Target, an N-acetyltransferase from Clostridium: MIGFDIRNVQTEDYKAIQKLNSKLNNTKLKEIKGDKNCIAYAAQLNDDVIGYAIFHISNENDYKGKIDIDDIFVEEMYRGLGVGHQLMIEVEKAAKDHKANYITKSDDNFDEEGGDFLIREGFNYNIERGFEAKVS

Starting design, a 70-residue minibinder: MDLIEQIEDIEDKEEQIEKALELLGKVKFKNEKLALFYIKNVARQIQKKFPDVDKDKFIEEAKEIVKKSN

Modelled complex:
């Protein structure tokens, strides 16, 4: 099986990530570098970035930690090959490392394929709070 | 309290379906795509507990209820 690797996003990846999703603005990309609670992973196949995840650790209240996914994206031609699942494995690992109890994602910019992916990854959809998964 | 949480402990199949449809009629959805997505998710949770439930029938009934209330 041709392998891909998950790694931290580097500044050199920003153009490739914006090509994958033109809605990502420079402000969001600057958060990756400038906000210590912002973590970003890239999925790399050979020399190409084929997917990414950007998320924030929310720990302003100690009683209930969470990770909030800003974006998780896989290039269309590489969907169905487990790239999104491997990105989510790393997000879940980060959630455990930061003692978050939940992973969330807003239903802003909803599409059915993205929603179906989140359901398959163990998220539930709450009408008021969006997508939520309990960290096990 | 989330709709799924309100219905998950109902042990009677017909009662759970009736309650789910009632609650769906009270939800204000942002758009039709999210409404359909949510309805399908509720249907899947009901069938998970009661495997003999006709999921497609539930979805169509729920769509009509939501259409009338939104």
């Amino acid at each position: 099986m041709i392998g891909f690797d998950i790694r931290n996003v580097q500044t050199e990846d920003y153009k490739a990530i914006q090509k994958l999703n033109s809605k990502l603005n420079n402000t969001k990309l600057k958060e990756i570098k400038g906000d210590k609670n912002c973590i970003a992973y890239a999925a790399q196949l050979n020399d190409d970035v084929i997917g990414y995840a950007i998320f924030h650790i929310s720990n302003e209240n100690d009683y209930k930690g969470k990770i909030d996914i800003d974006d998780i994206f896989v290039e269309e031609m590489y969907r169905g090959l487990g790239v999104g699942h491997q990105l989510m494995i790393e997000v879940e690992k980060a959630a455990k490392d930061h003692k978050a109890n939940y992973i969330t994602k807003s239903d802003d910019n909803f599409d059915e394929e993205g929603g179906d992916f989140l359901i398959r990854e163990g998220f539930n959809y709450n009408i008021e709070r969006g997508f939520e998964a309990k960290v096990s | 309290m989330d709709l799924i949480e309100q219905i998950e402990d109902i042990e009677d199949k017909e009662e759970q379906i009736e309650k789910a449809l009632e609650l769906l009629g009270k939800v204000k959805f942002k758009n039709e795509k999210l409404a359909l997505f949510y309805i399908k998710n509720v249907a899947r949770q009901i069938q998970k507990k009661f495997p003999d439930v006709d999921k497609d029938k539930f979805i169509e009934e729920a769509k009509e209820i939501v259409k009338k209330s939104n």

The site on the target comprised a helix bearing Glu112, Gly115, Asp116 and Ile119, strand residues Asn124, Tyr125 and Phe131, and loop residues Asp107, Phe110, Gly122, Phe123 and Ile127. It combined a largely nonpolar patch with several acidic side chains.

The binder engaged it through its third helix and the preceding loop. Binder Phe37 lay against target Phe110, Gly115, Asp116, Ile119, Tyr125 and Phe131. Around it, binder Lys33, Leu34 and Tyr38 met the target's aromatic rings, Val27 and Phe29 touched target Ile127, and Lys30 and Lys40 formed salt bridges.

All structures and binding effects described here were computed, and none has been tested by experiment. Each variant was made from the best design so far, called the template, and compared with it. Mutations always refer to the binder.

## Variant 1: D2H/F29V/F37I

D2H/F29V/F37I was predicted to be unfavorable for binding. The variant could not be placed on the target with confidence, so its contacts were unknown. In the template, binder Asp2 only grazed target Asn126, whereas Phe29 rested on target Ile127 and Phe37 covered the nonpolar patch. Valine and isoleucine are hydrophobic, but they are shorter than phenylalanine and branch close to the backbone, so they may have fitted these surfaces poorly. The starting design remained the template.

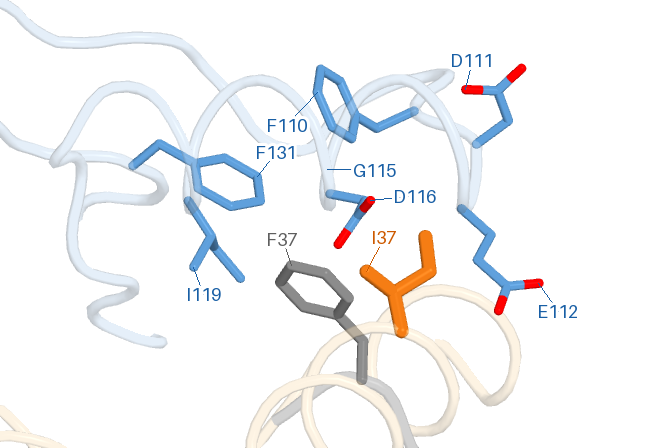
F37I near target Phe110, Ile119 and Phe131, with the old side chain in gray, the new one in orange and target residues in blue. In every panel, a dashed line is a polar contact in that particular model; the text counts only contacts that most of the models share.

## Variant 2: F37Q/K40M/R44G

Relative to the template, F37Q/K40M/R44G appeared in the models to strongly disfavor complex formation. No reliable pose emerged. Binder Gln37 put a polar amide where a ring had met nonpolar groups, and Met40 lacked the charge with which Lys40 had paired with target Glu112. Gly44 removed an arginine that lightly touched target Ile119 and may also have loosened the helix. Any of these could have contributed, and none was kept.

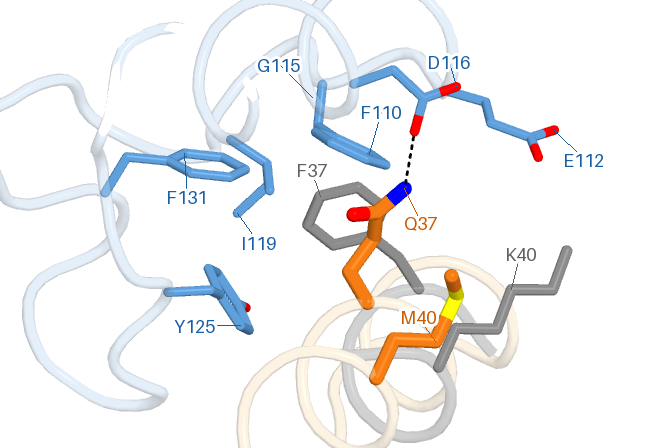
F37Q and K40M with target Phe110, Glu112, Ile119 and Tyr125.

## Variant 3: K30L/Q45M

For K30L/Q45M, binding was expected to be weaker than the template's. Binder Lys30, in the loop, had formed salt bridges with target Asp107 and Asp108, while Gln45 had no consistent partner. Although the new arrangement was uncertain, the likelier cause was Leu30, which offered only hydrocarbon to these carboxylates. The template was unchanged.

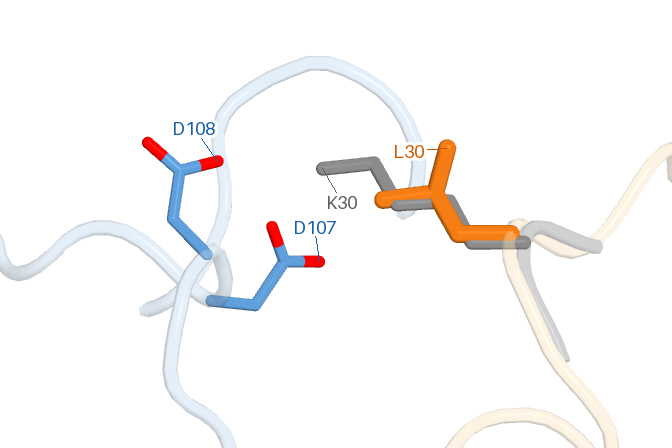
K30L beside target Asp107 and Asp108.

## Variant 4: D2N/F37T

The predicted effect of D2N/F37T was unfavorable, and the position of the binder became uncertain. D2N was a conservative change at the edge of the interface. F37T, by contrast, replaced the central ring with a small, branched, partly polar side chain. Threonine probably could not span the surface between target Phe110, Ile119 and Phe131. Both mutations were discarded.

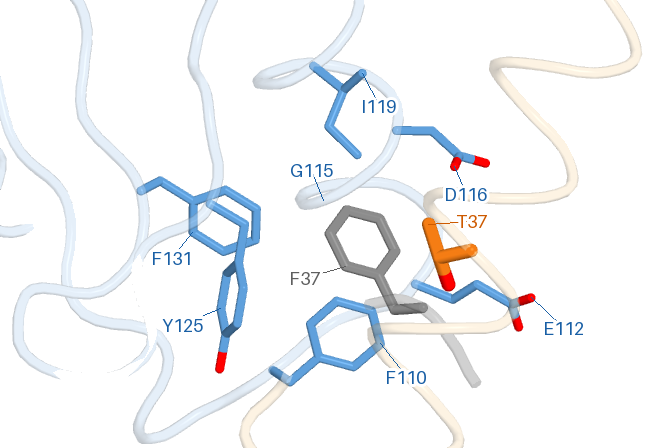
F37T amid target Phe110, Gly115, Ile119 and Phe131.

## Variant 5: K30F/K33R/K40Y/Q45R

Compared with the template, K30F/K33R/K40Y/Q45R seemed in the models to hinder complex formation. It gave no dependable pose. Aromatic residues replaced both binder lysines that had paired with target Asp107, Asp108 and Glu112. Arg33 kept a positive charge at the position next to target Phe110, and Arg45 added another, but these did not rescue the variant. This suggested that the placement of a charge mattered more than the total. The template stood.

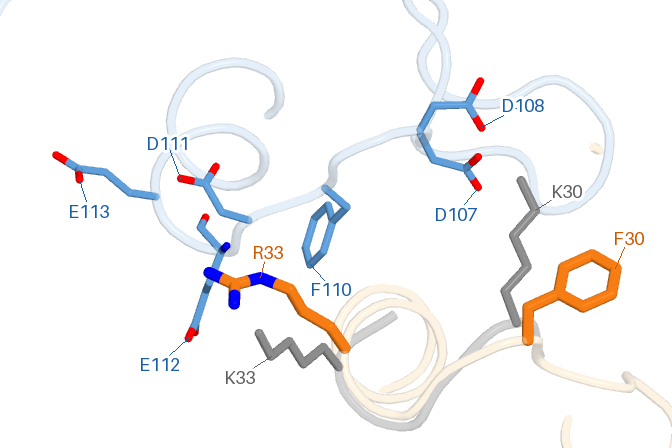
K33R and K30F, laid onto the earlier design's pose, near target Asp107, Asp108 and Phe110.

## Variant 6: K33L/L34Q

K33L/L34Q was expected to bind more weakly than the template. Binder Lys33 had lain against target Phe110, and Leu34 against target Asp107, Phe110 and Tyr125. A lysine can lay its long carbon chain on a ring while keeping its charge in water, which leucine cannot imitate. Gln34, meanwhile, brought a fairly long polar side chain among the rings. Without a credible model of the complex, the two effects could not be separated, and neither mutation was retained.

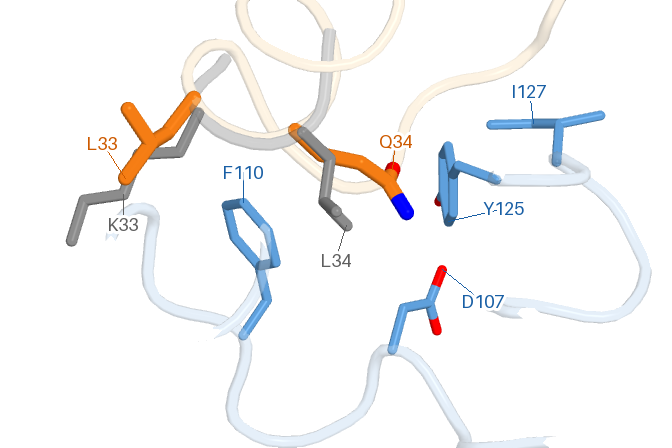
K33L and L34Q, laid onto the earlier design's pose, with target Asp107, Phe110 and Tyr125.

## Variant 7: D2Y/L34M/K40Y/R44I

D2Y/L34M/K40Y/R44I was computed to be highly unfavorable. The binder had no well-defined placement. Met34 preserved the nonpolar character of the leucine beside target Tyr125, but Tyr40 again gave up the charge facing target Glu112. Tyr2 and Ile44 replaced charged binder residues that had made only glancing contacts. Making this face more hydrophobic thus brought no predicted benefit, and the template was kept.

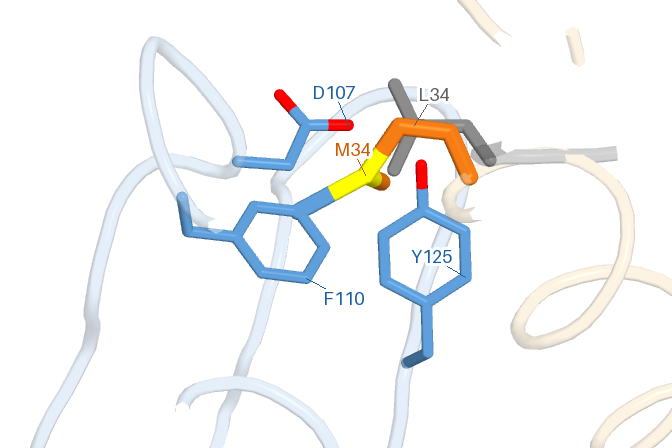
L34M beside target Asp107, Phe110 and Tyr125.

## Variant 8: K30G/L34V/F37R/K40Y

Relative to the template, K30G/L34V/F37R/K40Y was predicted to strongly disfavor association. No trustworthy pose was found. The variant removed the binder's salt-bridging lysines, shortened residue 34 and put arginine at the position facing the nonpolar patch. Burying a charge against target Phe110 and Phe131 would probably be costly, though so many simultaneous changes left the cause open. All were dropped.

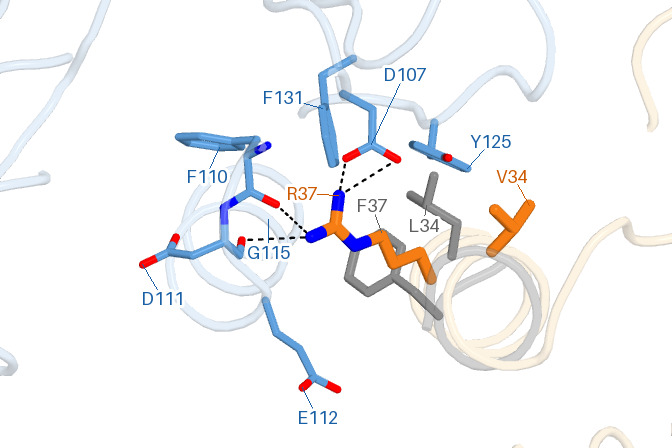
F37R and L34V with target Phe110, Glu112, Tyr125 and Phe131.

## Variant 9: K30R/L34F/F37L/Y38M

For K30R/L34F/F37L/Y38M, the models indicated weaker binding than the template's. Each mutation roughly preserved charge or hydrophobicity, yet the pose was unresolved. Binder position 34 gained a ring, position 37 lost one, and position 38 lost the ring that had rested on target Tyr125. Side-chain shape, as well as chemical class, therefore seemed to matter. The starting design continued as the template.

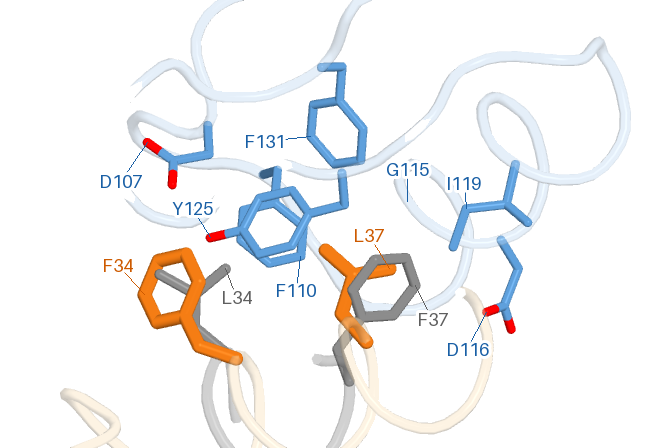
F37L and L34F among target Phe110, Ile119, Tyr125 and Phe131.

## Variant 10: L34S/F37M

L34S/F37M was predicted to be highly favorable. Binder Ser34 gave up the leucine's contacts with target Asp107 and Phe110, but stayed against Tyr125 and formed a hydrogen bond to it. Binder Met37 covered nearly the same patch as phenylalanine had, exchanging target Asp116 for Glu112. Its long, unbranched side chain may have adapted to this surface better than a rigid ring or the branched residues tried earlier.

Neighboring contacts also shifted. Binder Lys33 gained a hydrogen bond to the backbone of target Phe110, Tyr38 reached target Ile127, and Lys40 added a salt bridge to target Asp116. Binder Val27 and Lys30 no longer packed closely on target Ile127 and Asp107, respectively. The helix appeared to have settled differently, although neither mutation could be credited alone. This variant became the template.

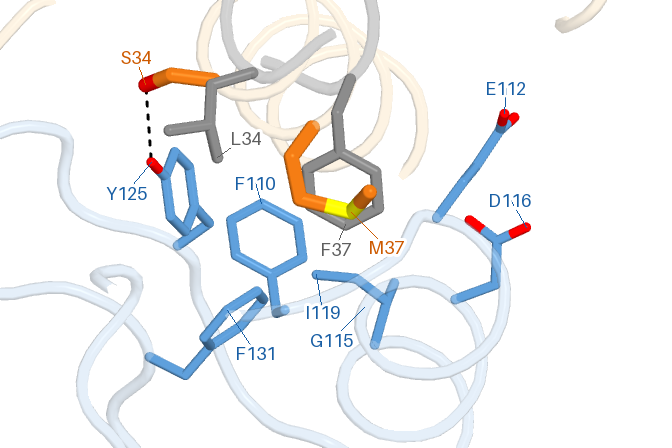
F37M and L34S with target Phe110, Glu112, Tyr125 and Phe131.

## Variant 11: S34G/L36M/M37F/Y38N

Against the new template, S34G/L36M/M37F/Y38N seemed in the models to greatly impair complex formation. The defined pose disappeared. Binder Gly34 had no hydroxyl for target Tyr125, and Asn38 lacked the ring that had covered target Tyr125 and Ile127. Met36 replaced a leucine touching target Glu112. Because phenylalanine returned to position 37 amid these changes, the result did not isolate the value of methionine there. The L34S/F37M template was retained.

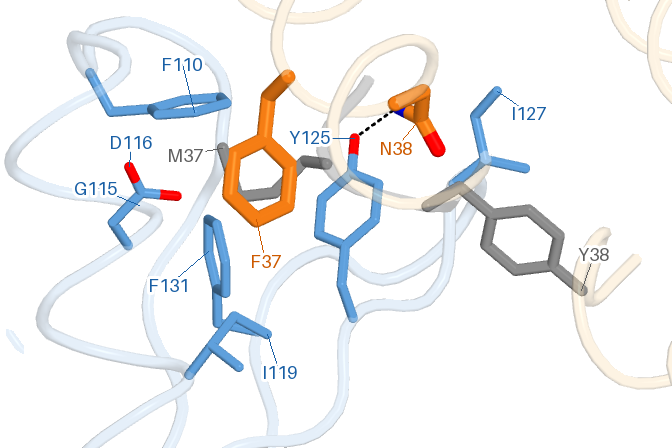
M37F and Y38N near target Phe110, Tyr125, Ile127 and Phe131.

## Variant 12: S34P/R44I

For S34P/R44I, binding was expected to be weaker than the template's. Binder Pro34 still touched target Tyr125 but could not hydrogen-bond to it. In the template, binder Arg44 made hydrogen bonds to target Asn124 and to the backbone of Ile119 and Phe123; Ile44 kept only the packing against Ile119. The salt bridge between binder Lys30 and target Asp107 was also lost. Nonpolar contact apparently did not compensate for these polar interactions, and the variant was set aside.

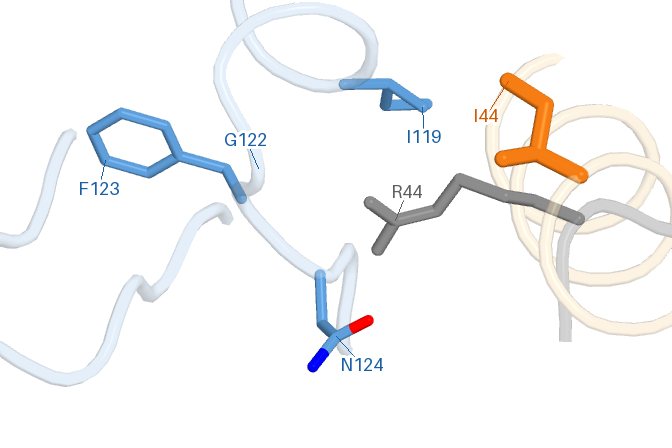
R44I beside target Ile119, Gly122, Phe123 and Asn124.

## Variant 13: K33E/L36E/N41R/R44H

The computed effect of K33E/L36E/N41R/R44H was strongly unfavorable. No convincing complex was obtained. Binder Glu33 and Glu36 introduced negative charge near the acidic stretch around target Glu112, where repulsion was plausible. Binder Asn41 had sat against target Asn124 and Tyr125, hydrogen-bonding to the backbone of the latter, and arginine may have been too large there. His44 lacked the reach of the arginine it replaced. The template did not change.

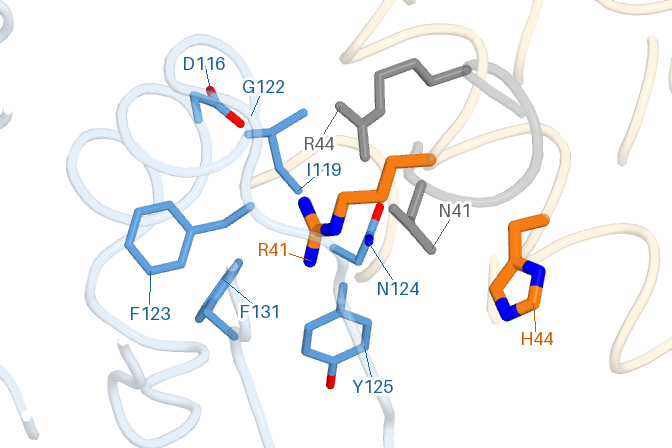
N41R and R44H with target Ile119, Phe123, Asn124 and Tyr125.

## Variant 14: K33Q/N41S/R44Q

Relative to the template, K33Q/N41S/R44Q was predicted to favor complex formation. Binder Gln33 preserved both the packing and the backbone hydrogen bond at target Phe110, so a charge seemed unnecessary there. Binder Ser41 kept the hydrogen bond to the backbone of target Tyr125 while losing contact with Asn124. Binder Gln44 retained its packing and backbone hydrogen bond at target Ile119, but no longer bonded to Phe123 or Asn124.

These contacts did not explain the gain, since none was new. One possibility was that the smaller serine let the helix sit more comfortably against the target strand. All three mutations entered the template.

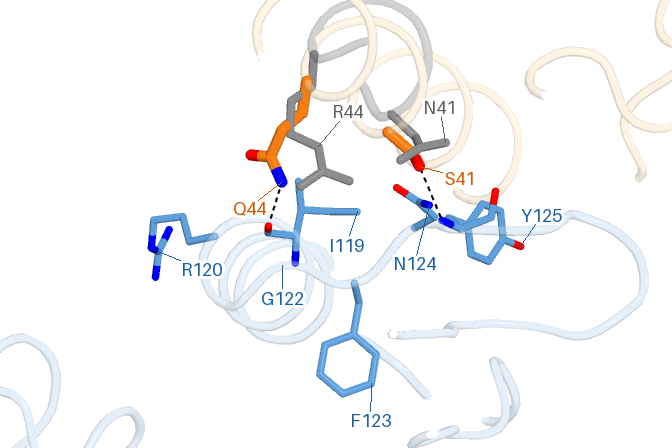
N41S and R44Q near target Ile119, Asn124 and Tyr125.

## Variant 15: V27S/S41T/Q44F/Q45K

V27S/S41T/Q44F/Q45K was expected to bind much more weakly than the template. Binder Phe44 lay on target Ile119 and Arg120 but could not donate a hydrogen bond to the backbone. Binder Thr41 still bonded to the backbone of target Tyr125, although its packing moved to Asn124, perhaps because of the added methyl group. Binder Ser27 lost a marginal contact with target Ile127, and Lys45 gained a hydrogen bond to target Asn124. The result resembled that with Ile44, again suggesting a need for a donor at position 44. The mutations were not kept.

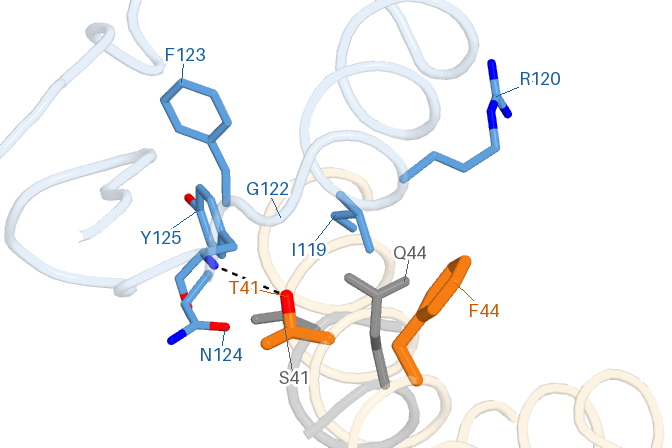
S41T and Q44F with target Ile119, Arg120, Asn124 and Tyr125.

## Variant 16: L3V/Q33K/Q44R/K48D

L3V/Q33K/Q44R/K48D was predicted to be favorable. Binder Lys33 made the same contacts with target Phe110 as glutamine had. The restored Arg44 kept the interactions with target Ile119, recovered hydrogen bonds to Asn124 and the Phe123 backbone, and touched Gly122. It was the most plausible source of the gain, though it was not tested alone. Binder positions 3 and 48 had no persistent target contact before or after mutation. This variant replaced the template.

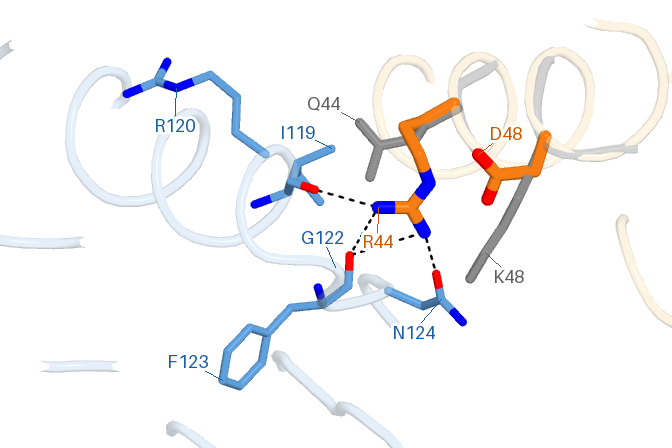
Q44R and K48D with target Ile119, Gly122, Phe123 and Asn124.

## The resulting design

The best design overall was variant 16: MDVIEQIEDIEDKEEQIEKALELLGKVKFKNEKSALMYIKSVARQIQDKFPDVDKDKFIEEAKEIVKKSN

It differed from the start by L3V/L34S/F37M/N41S/K48D, with positions 33 and 44 back at their original residues. Its interface was modeled with confidence, and its predicted binding was far better than that of the starting design.

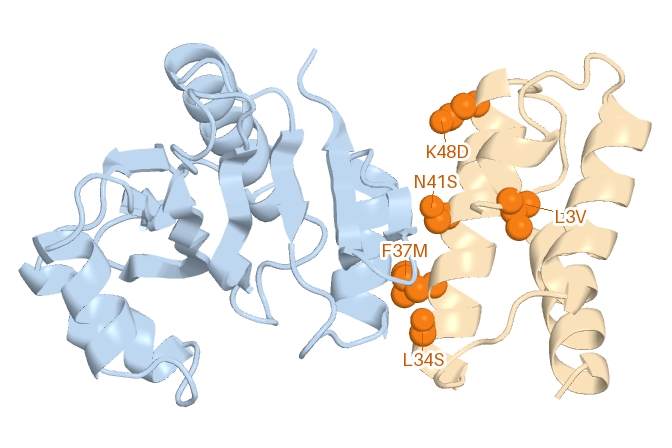
The final complex, with the target in pale blue, the binder in pale orange and side chains that differ from the start as orange spheres.

## What the target favored

The predictions favored a helix with a flexible nonpolar center surrounded by well-placed polar groups. Binder Met37 filled that center against target Phe110, Gly115, Tyr125 and Phe131, supported by Phe29 and Tyr38 on target Ile127. Small polar residues suited the contact with target Tyr125: Ser34 hydrogen-bonded to that residue and Ser41 to its backbone.

Long hydrogen-bond donors were preferred on either side, with lysine or glutamine at binder position 33 for the backbone of target Phe110, and arginine, or probably less effectively glutamine, at 44 for the Ile119 region. Binder Lys30 and Lys40 complemented target Asp107, Glu112 and Asp116.

The models argued against removing those lysines, adding acidic residues at 33 and 36, enlarging 34 or 41, placing branched or polar residues at 37, and putting nonpolar residues at 44. Because every variant combined mutations, these preferences remained inferences from the series as a whole.